Target, a Streptomyces dehydratase: MTSPVLAAAQPVGESGPDARTGRWTARFSVSVAADEPVFAGHYPHLPIFPGVCVLECARSAAEAAPPPEAGPLRLAAVESGRFLAAVRPGEVLDIEVTWIPREDGWRCNAKVATAGGPAASARFHYRQGADT

Starting binder: QSPFSRIFQVLLKLVDPFEGKSEDVNVVKKIKETEDDNETTREYLVEADGHRFFIRISQKDGVITLKARPLD

Every structure and binding outcome described here came from computation, not from experiment.

## Trial 1: I64T

Binder I64, on strand 4, lay against target F83 and shared a backbone hydrogen bond with it. After I64T, predicted affinity was about the same, and the starting design remained the template. Threonine, also β-branched, preserved both interactions.

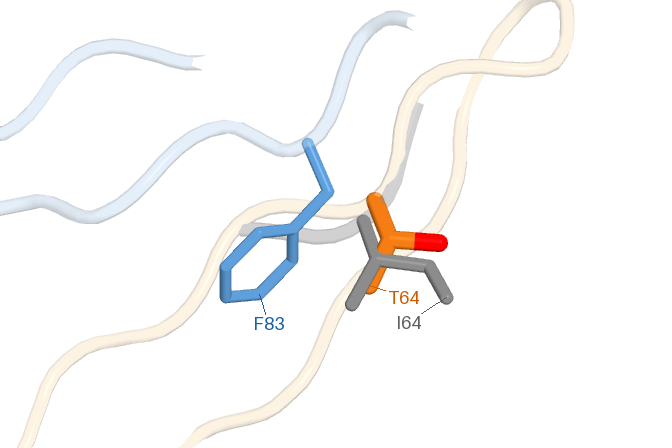
I64T beside target F83, with the old side chain gray, the new one orange and target residues blue. Only one of the repeated predictions is pictured each time, with dashes for its possible hydrogen bonds; some don't hold up in repeat predictions, and the text doesn't count them.

## Trial 2: F4I and S22V

Binder F4, on helix 1, rested on target L75, A76 and A77, while loop residue S22 had no lasting contact. Placed in the template, F4I and S22V left modelled binding roughly where it was and were dropped. I4 still reached target L75 and A77 but not A76, V22 stayed off the target, and binder D16 lost its hydrogen bond to target H42.

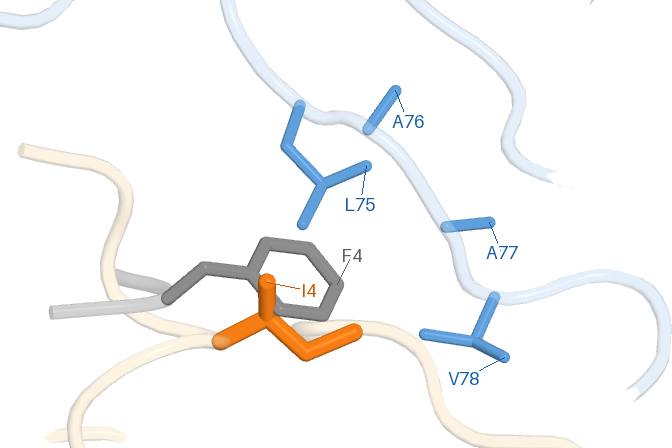
F4I with target L75, A76, A77 and V78.

## Trial 3: F4W

F4W enlarged the binder ring lying on target L75, A76 and A77. The variant was predicted to outperform the template and replaced it. W4 touched target L75, A77 and V78 and hydrogen-bonded to the L75 backbone. Indole offers a broad surface and an NH donor that phenylalanine lacks, which probably suited this strand. Binder V15 also gained contact with target V52 as binder F8 lost it.

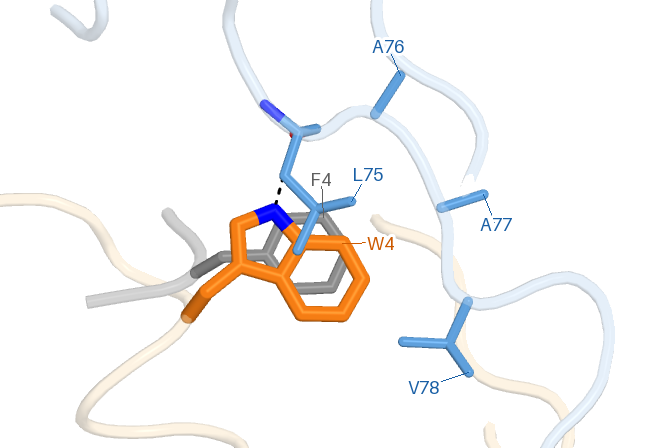
F4W with target L75, A76, A77 and V78.

## Trial 4: S2D, D16E and E19D

Binder S2 grazed target D131, D16 hydrogen-bonded to target Y43, and E19 just reached target G41. According to the prediction, S2D, D16E and E19D made the binder no better or worse at holding the target, so the template stood. D2 formed a salt bridge with target R59, E16 kept the Y43 bond, and D19 hydrogen-bonded to target H42. Such polar contacts may have gained little over contact with water.

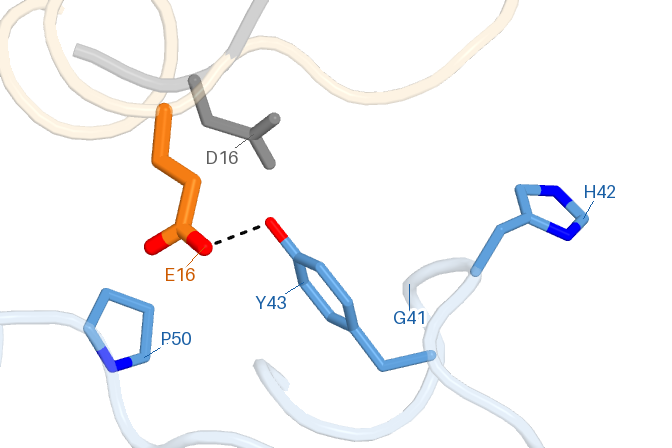
D16E with target G41, H42, Y43 and P50.

## Trial 5: R69V

Binder R69, on strand 4, leaned on target A77. Introducing R69V gave tighter predicted binding, and the substitution was kept. V69 only brushed A77, and binder L66 stopped packing against target G81, so the contacts did not explain the gain. Valine's preference for strands, or removal of the positive charge, may have helped.

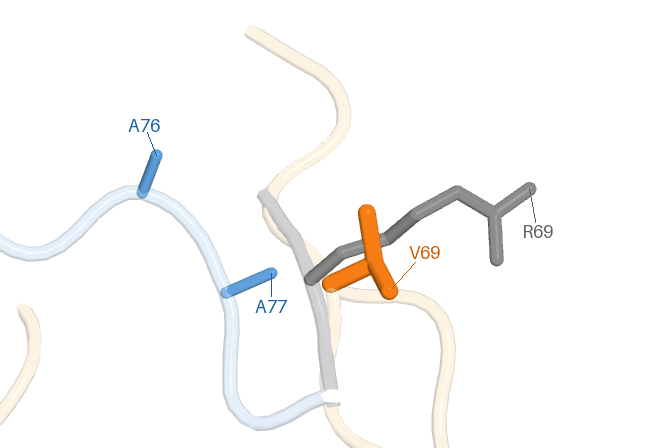
R69V with target A76 and A77.

## Trial 6: I64L and L66Y

Binder I64 and L66 both touched target F83, and their backbones bonded to target F83 and G81, respectively. After I64L and L66Y, computed affinity was far lower, and both were discarded. The backbone bonds survived and Y66 reached target V52, but binder V15 lost target V52 and F83. The bulky tyrosine may have crowded the helix away, although neither substitution was tested alone.

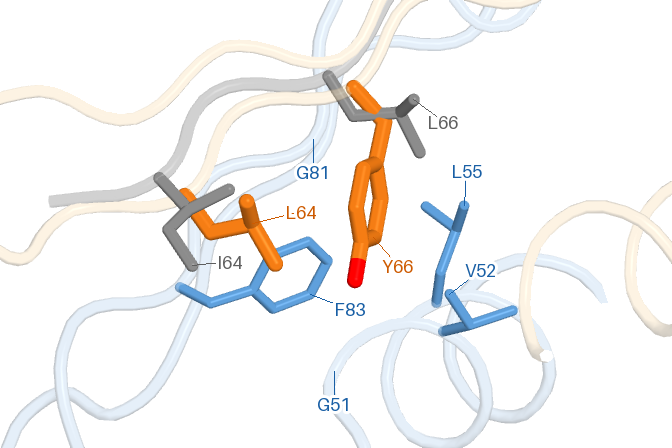
L66Y and I64L with target G51, V52, L55, G81 and F83.

## Trial 7: Q9D, P17H and P70L

Binder Q9 hydrogen-bonded to the target T2 backbone and touched target P4, P17 skimmed target Y43, and P70 sat on target A76. Together, Q9D, P17H and P70L shifted predicted binding favorably and entered the template. D9 retained only a faint P4 contact and H17 had no stable partner, but L70 made a backbone hydrogen bond with A76. Binder D16 also switched its hydrogen bond from target Y43 to H42. Leucine has the backbone NH that proline lacks, so longer strand pairing was a plausible cause, though not an isolated one.

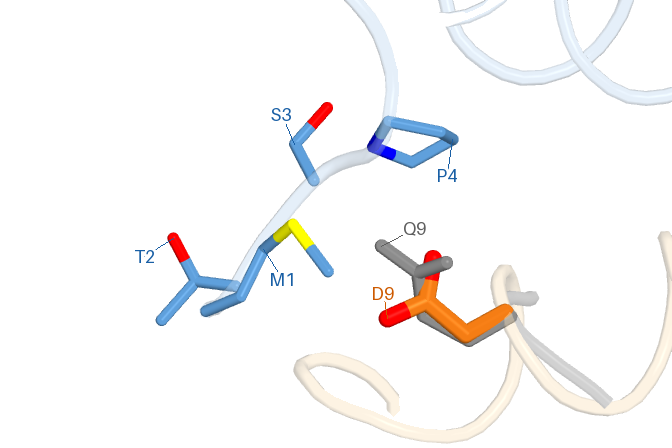
Q9D with target M1, T2, S3 and P4.

## Trial 8: K21F and L66I

Binder loop residue K21 lay against target Y43, while L66 touched target F83 and paired with target G81. With K21F and L66I, the modelled binder performed like the template, which was retained. F21 made no lasting contact, whereas I66 kept the backbone bond and packed against target L55, G81 and F83. A loss in the loop may have offset a gain on the strand.

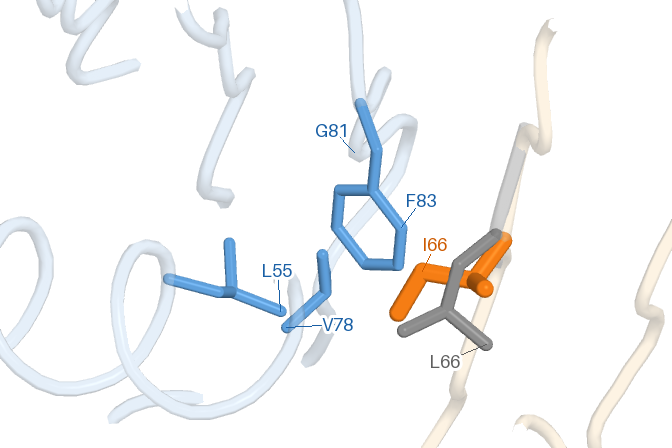
L66I with target L55, V78, G81 and F83.

## Trial 9: I64T

I64T was tried in the updated template, where binder I64 still touched and paired with target F83. The prediction had the binder holding the target about as well as before, and isoleucine stayed. T64 again reproduced the packing and the backbone bond, which requires no particular side chain.

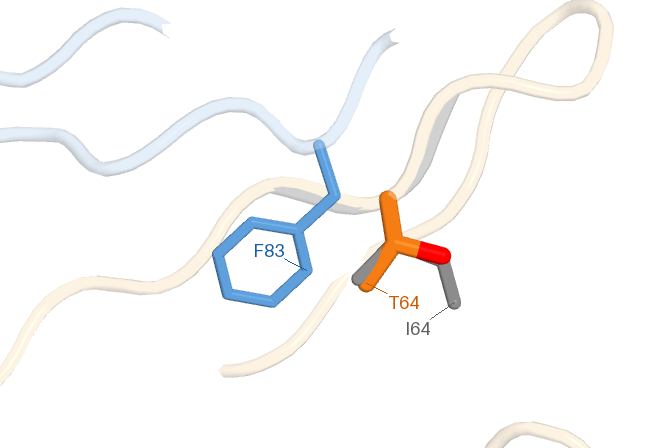
I64T with target F83.

## Trial 10: L12M

Binder L12, on helix 1, contacted target H42, P50 and V52. Introducing L12M left predicted binding steady, and it was not kept. M12 traded target H42 for V38, while binder F8 lost target L55 and binder D16 no longer packed against H42. The flexible methionine seemed to rearrange the packing without improving it.

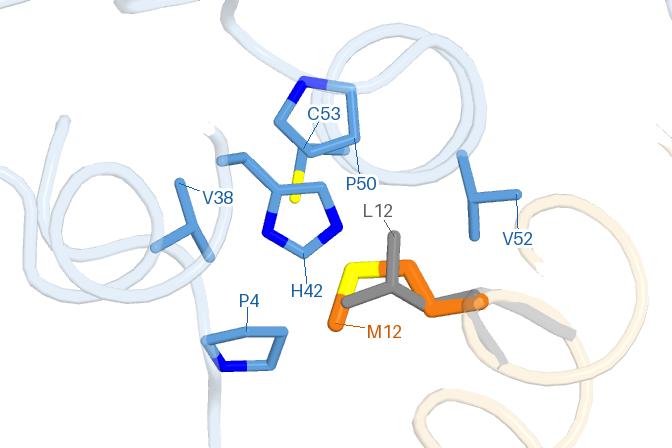
L12M with target P4, V38, H42, P50, V52 and C53.

## Trial 11: Q1K and L11M

Binder Q1 grazed target D131, and L11, on helix 1, rested on target V52. After Q1K and L11M, predicted affinity was higher, and both were carried forward. K1 only brushed target T132, and M11 remained on V52. Methionine may have fitted that surface more closely, but the contacts gave no clear explanation, and neither substitution could be credited alone.

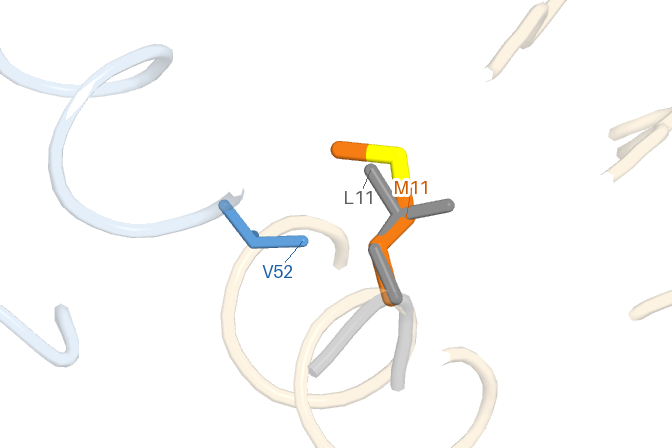
L11M with target V52.

## Trial 12: F8L, G20I and V69R

Binder F8, on helix 1, spanned target P4, L55, E56 and R59; loop residue G20 had no regular partner, and V69 touched target A77. In the template, F8L, G20I and V69R shifted modelled binding unfavorably and were rejected. L8 kept only E56, I20 stayed off the target, and binder K21 lost target Y43. R69 formed a salt bridge with target E79 but sat near the like-charged target R127. Lost packing and charge repulsion could each have contributed.

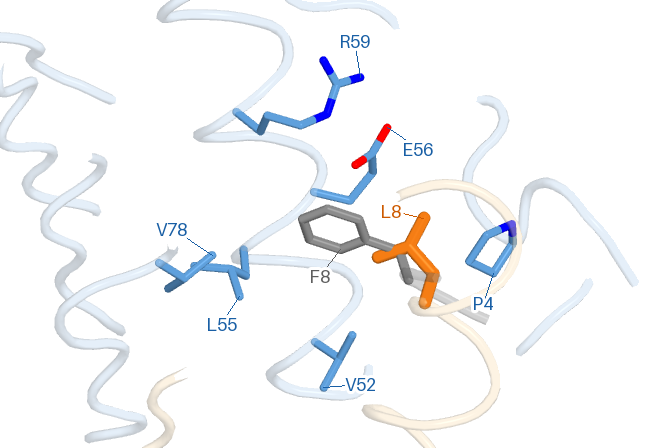
F8L with target P4, V52, L55, E56, R59 and V78.

## Trial 13: I64T

Binder I64, still packed against and backbone-bonded to target F83, was again changed to threonine. This I64T variant underperformed the template in the prediction and was set aside. T64 kept the same contacts, so they did not explain the drop. Given the neutral results in trials 1 and 9, any preference for isoleucine may have depended on the surrounding sequence.

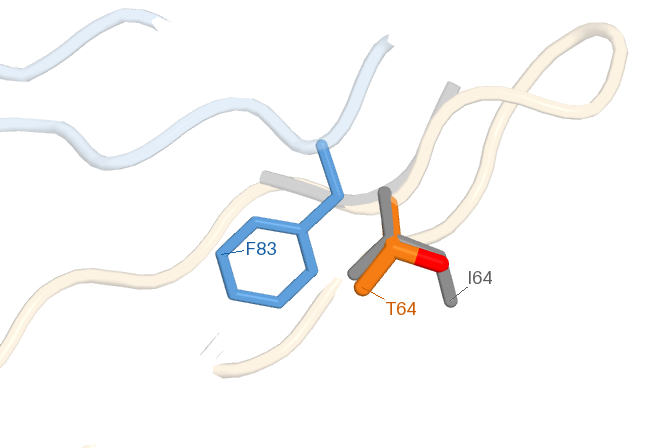
I64T with target F83.

## Trial 14: E35K and V63I

Binder E35, on strand 1, had no persistent target contact, and V63, on strand 4, touched target R82. By the prediction, E35K and V63I made the binder neither better nor worse at holding the target, and neither was adopted. K35 stayed out of the interface, while I63 touched target L84 instead of R82, apparently an even exchange.

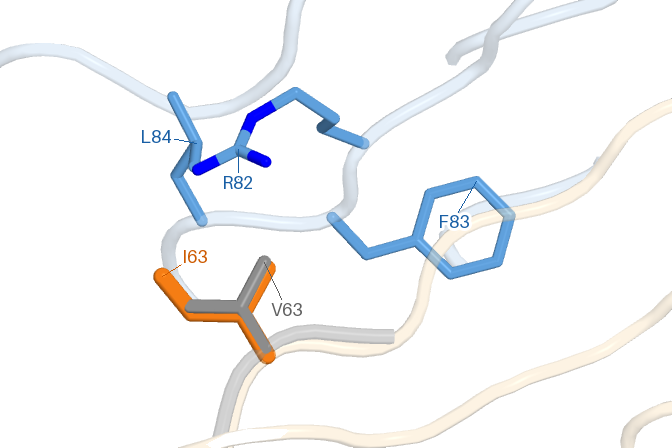
V63I with target R82, F83 and L84.

## Trial 15: W4M

Binder W4 covered target L75 through V78 and hydrogen-bonded to the L75 backbone. Introducing W4M gave looser computed binding, so tryptophan stayed. M4 still touched target L75, A76 and A77 but lost V78 and the hydrogen bond. Phenylalanine and isoleucine had lacked those same interactions, suggesting that they underlay tryptophan's advantage.

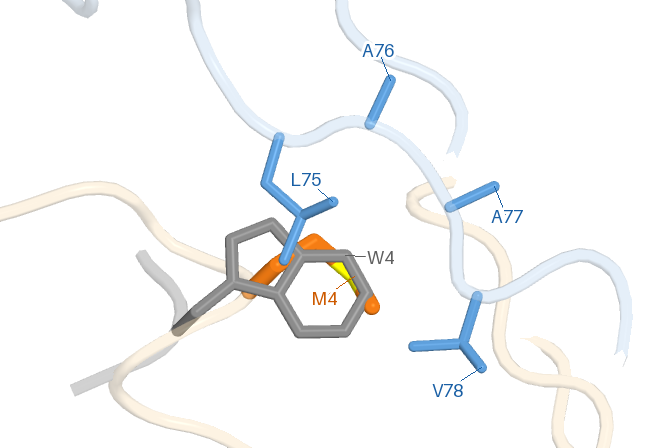
W4M with target L75, A76, A77 and V78.

## Trial 16: A68L

Binder A68, on strand 4, paired with target V78 through the backbone. After A68L, expected affinity was lower, and the template was unchanged. L68 kept that bond and added packing against V78, but binder W4 lost V78 and binder L66 lost target F83. The larger side chain probably made its contact by displacing its neighbors.

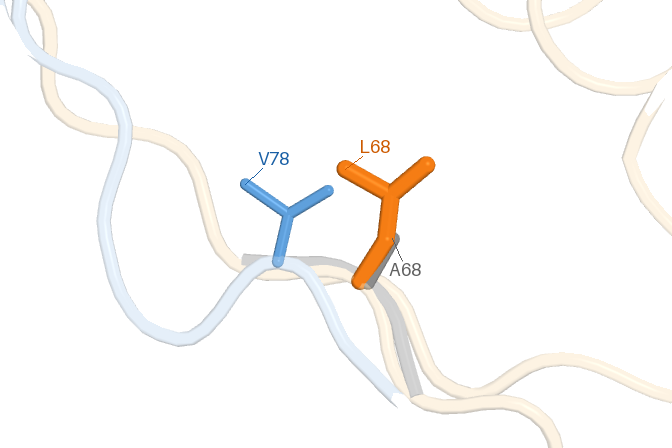
A68L with target V78.

## Trial 17: K21Q

Binder K21 reached from its loop to target Y43. Placed in the template, K21Q moved predicted binding in the unfavorable direction and was dropped. Q21 found no stable partner. Lysine's long, positively charged side chain may have suited the aromatic ring. Phenylalanine had also lost this contact in trial 8, where L66I might have masked the cost.

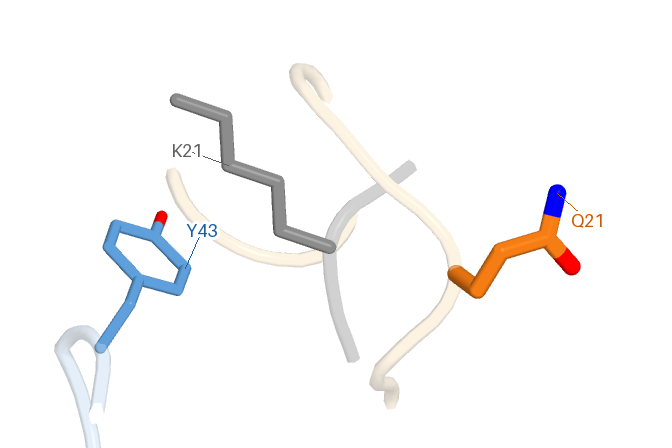
K21Q with target Y43.

## Trial 18: S5T

Binder S5, on helix 1, lightly touched target T2 and S3. With S5T, the binder was predicted to perform like the template, and serine was retained. T5 made the same glancing contacts, so its extra methyl group seemed to add little.

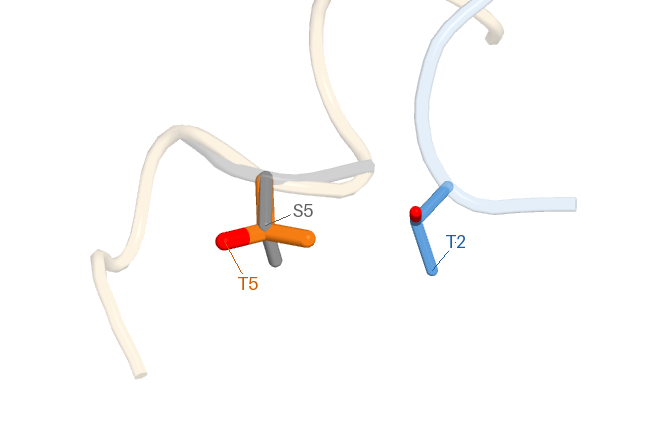
S5T with target T2.

## The final design

The best design was the template from trial 11, carrying Q1K, F4W, Q9D, L11M, P17H, R69V and P70L. It was predicted to bind far better than the starting design, and its interface was modelled with confidence.

Final binder: KSPWSRIFDVMLKLVDHFEGKSEDVNVVKKIKETEDDNETTREYLVEADGHRFFIRISQKDGVITLKAVLLD

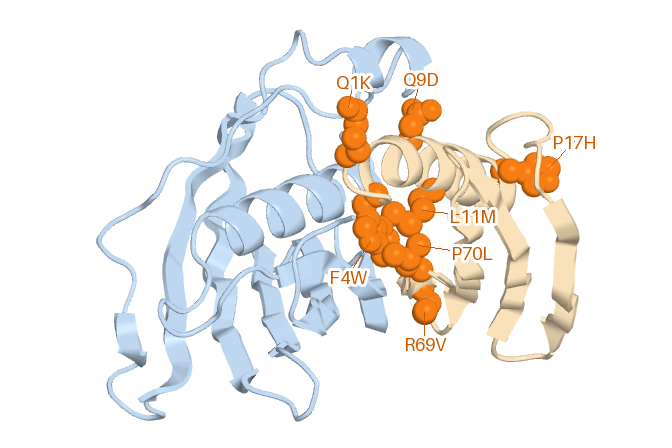
The final complex, with the target pale blue, the binder pale orange and side chains that differ from the start as orange spheres.

## What the target wants from a binder

The predictions favored a binder strand paired with the target's, with backbone bonds from binder positions 64, 66, 68 and 70 to target F83, G81, V78 and A76. Along it, they favored isoleucine at 64, an aliphatic residue at 66, a small one at 68 and valine over arginine at 69. A residue with a free backbone NH at 70 probably helped.

On the binder helix, they favored tryptophan at 4, able both to cover target L75 through V78 and to donate a hydrogen bond. The best design also had phenylalanine at 8 against the target helix, nonpolar residues at 11, 12 and 15 around target V52, aspartate at 16 bonded to target H42, and a loop lysine at 21 on target Y43.

The predictions argued against methionine at binder position 4, extra bulk at 68, glutamine at 21, threonine at 64 in the final sequence, the combination of F8L, G20I and V69R, and above all I64L with L66Y. Added salt bridges were no guarantee of better predicted binding, and larger side chains fared poorly when their new contacts came at the expense of a neighbor's.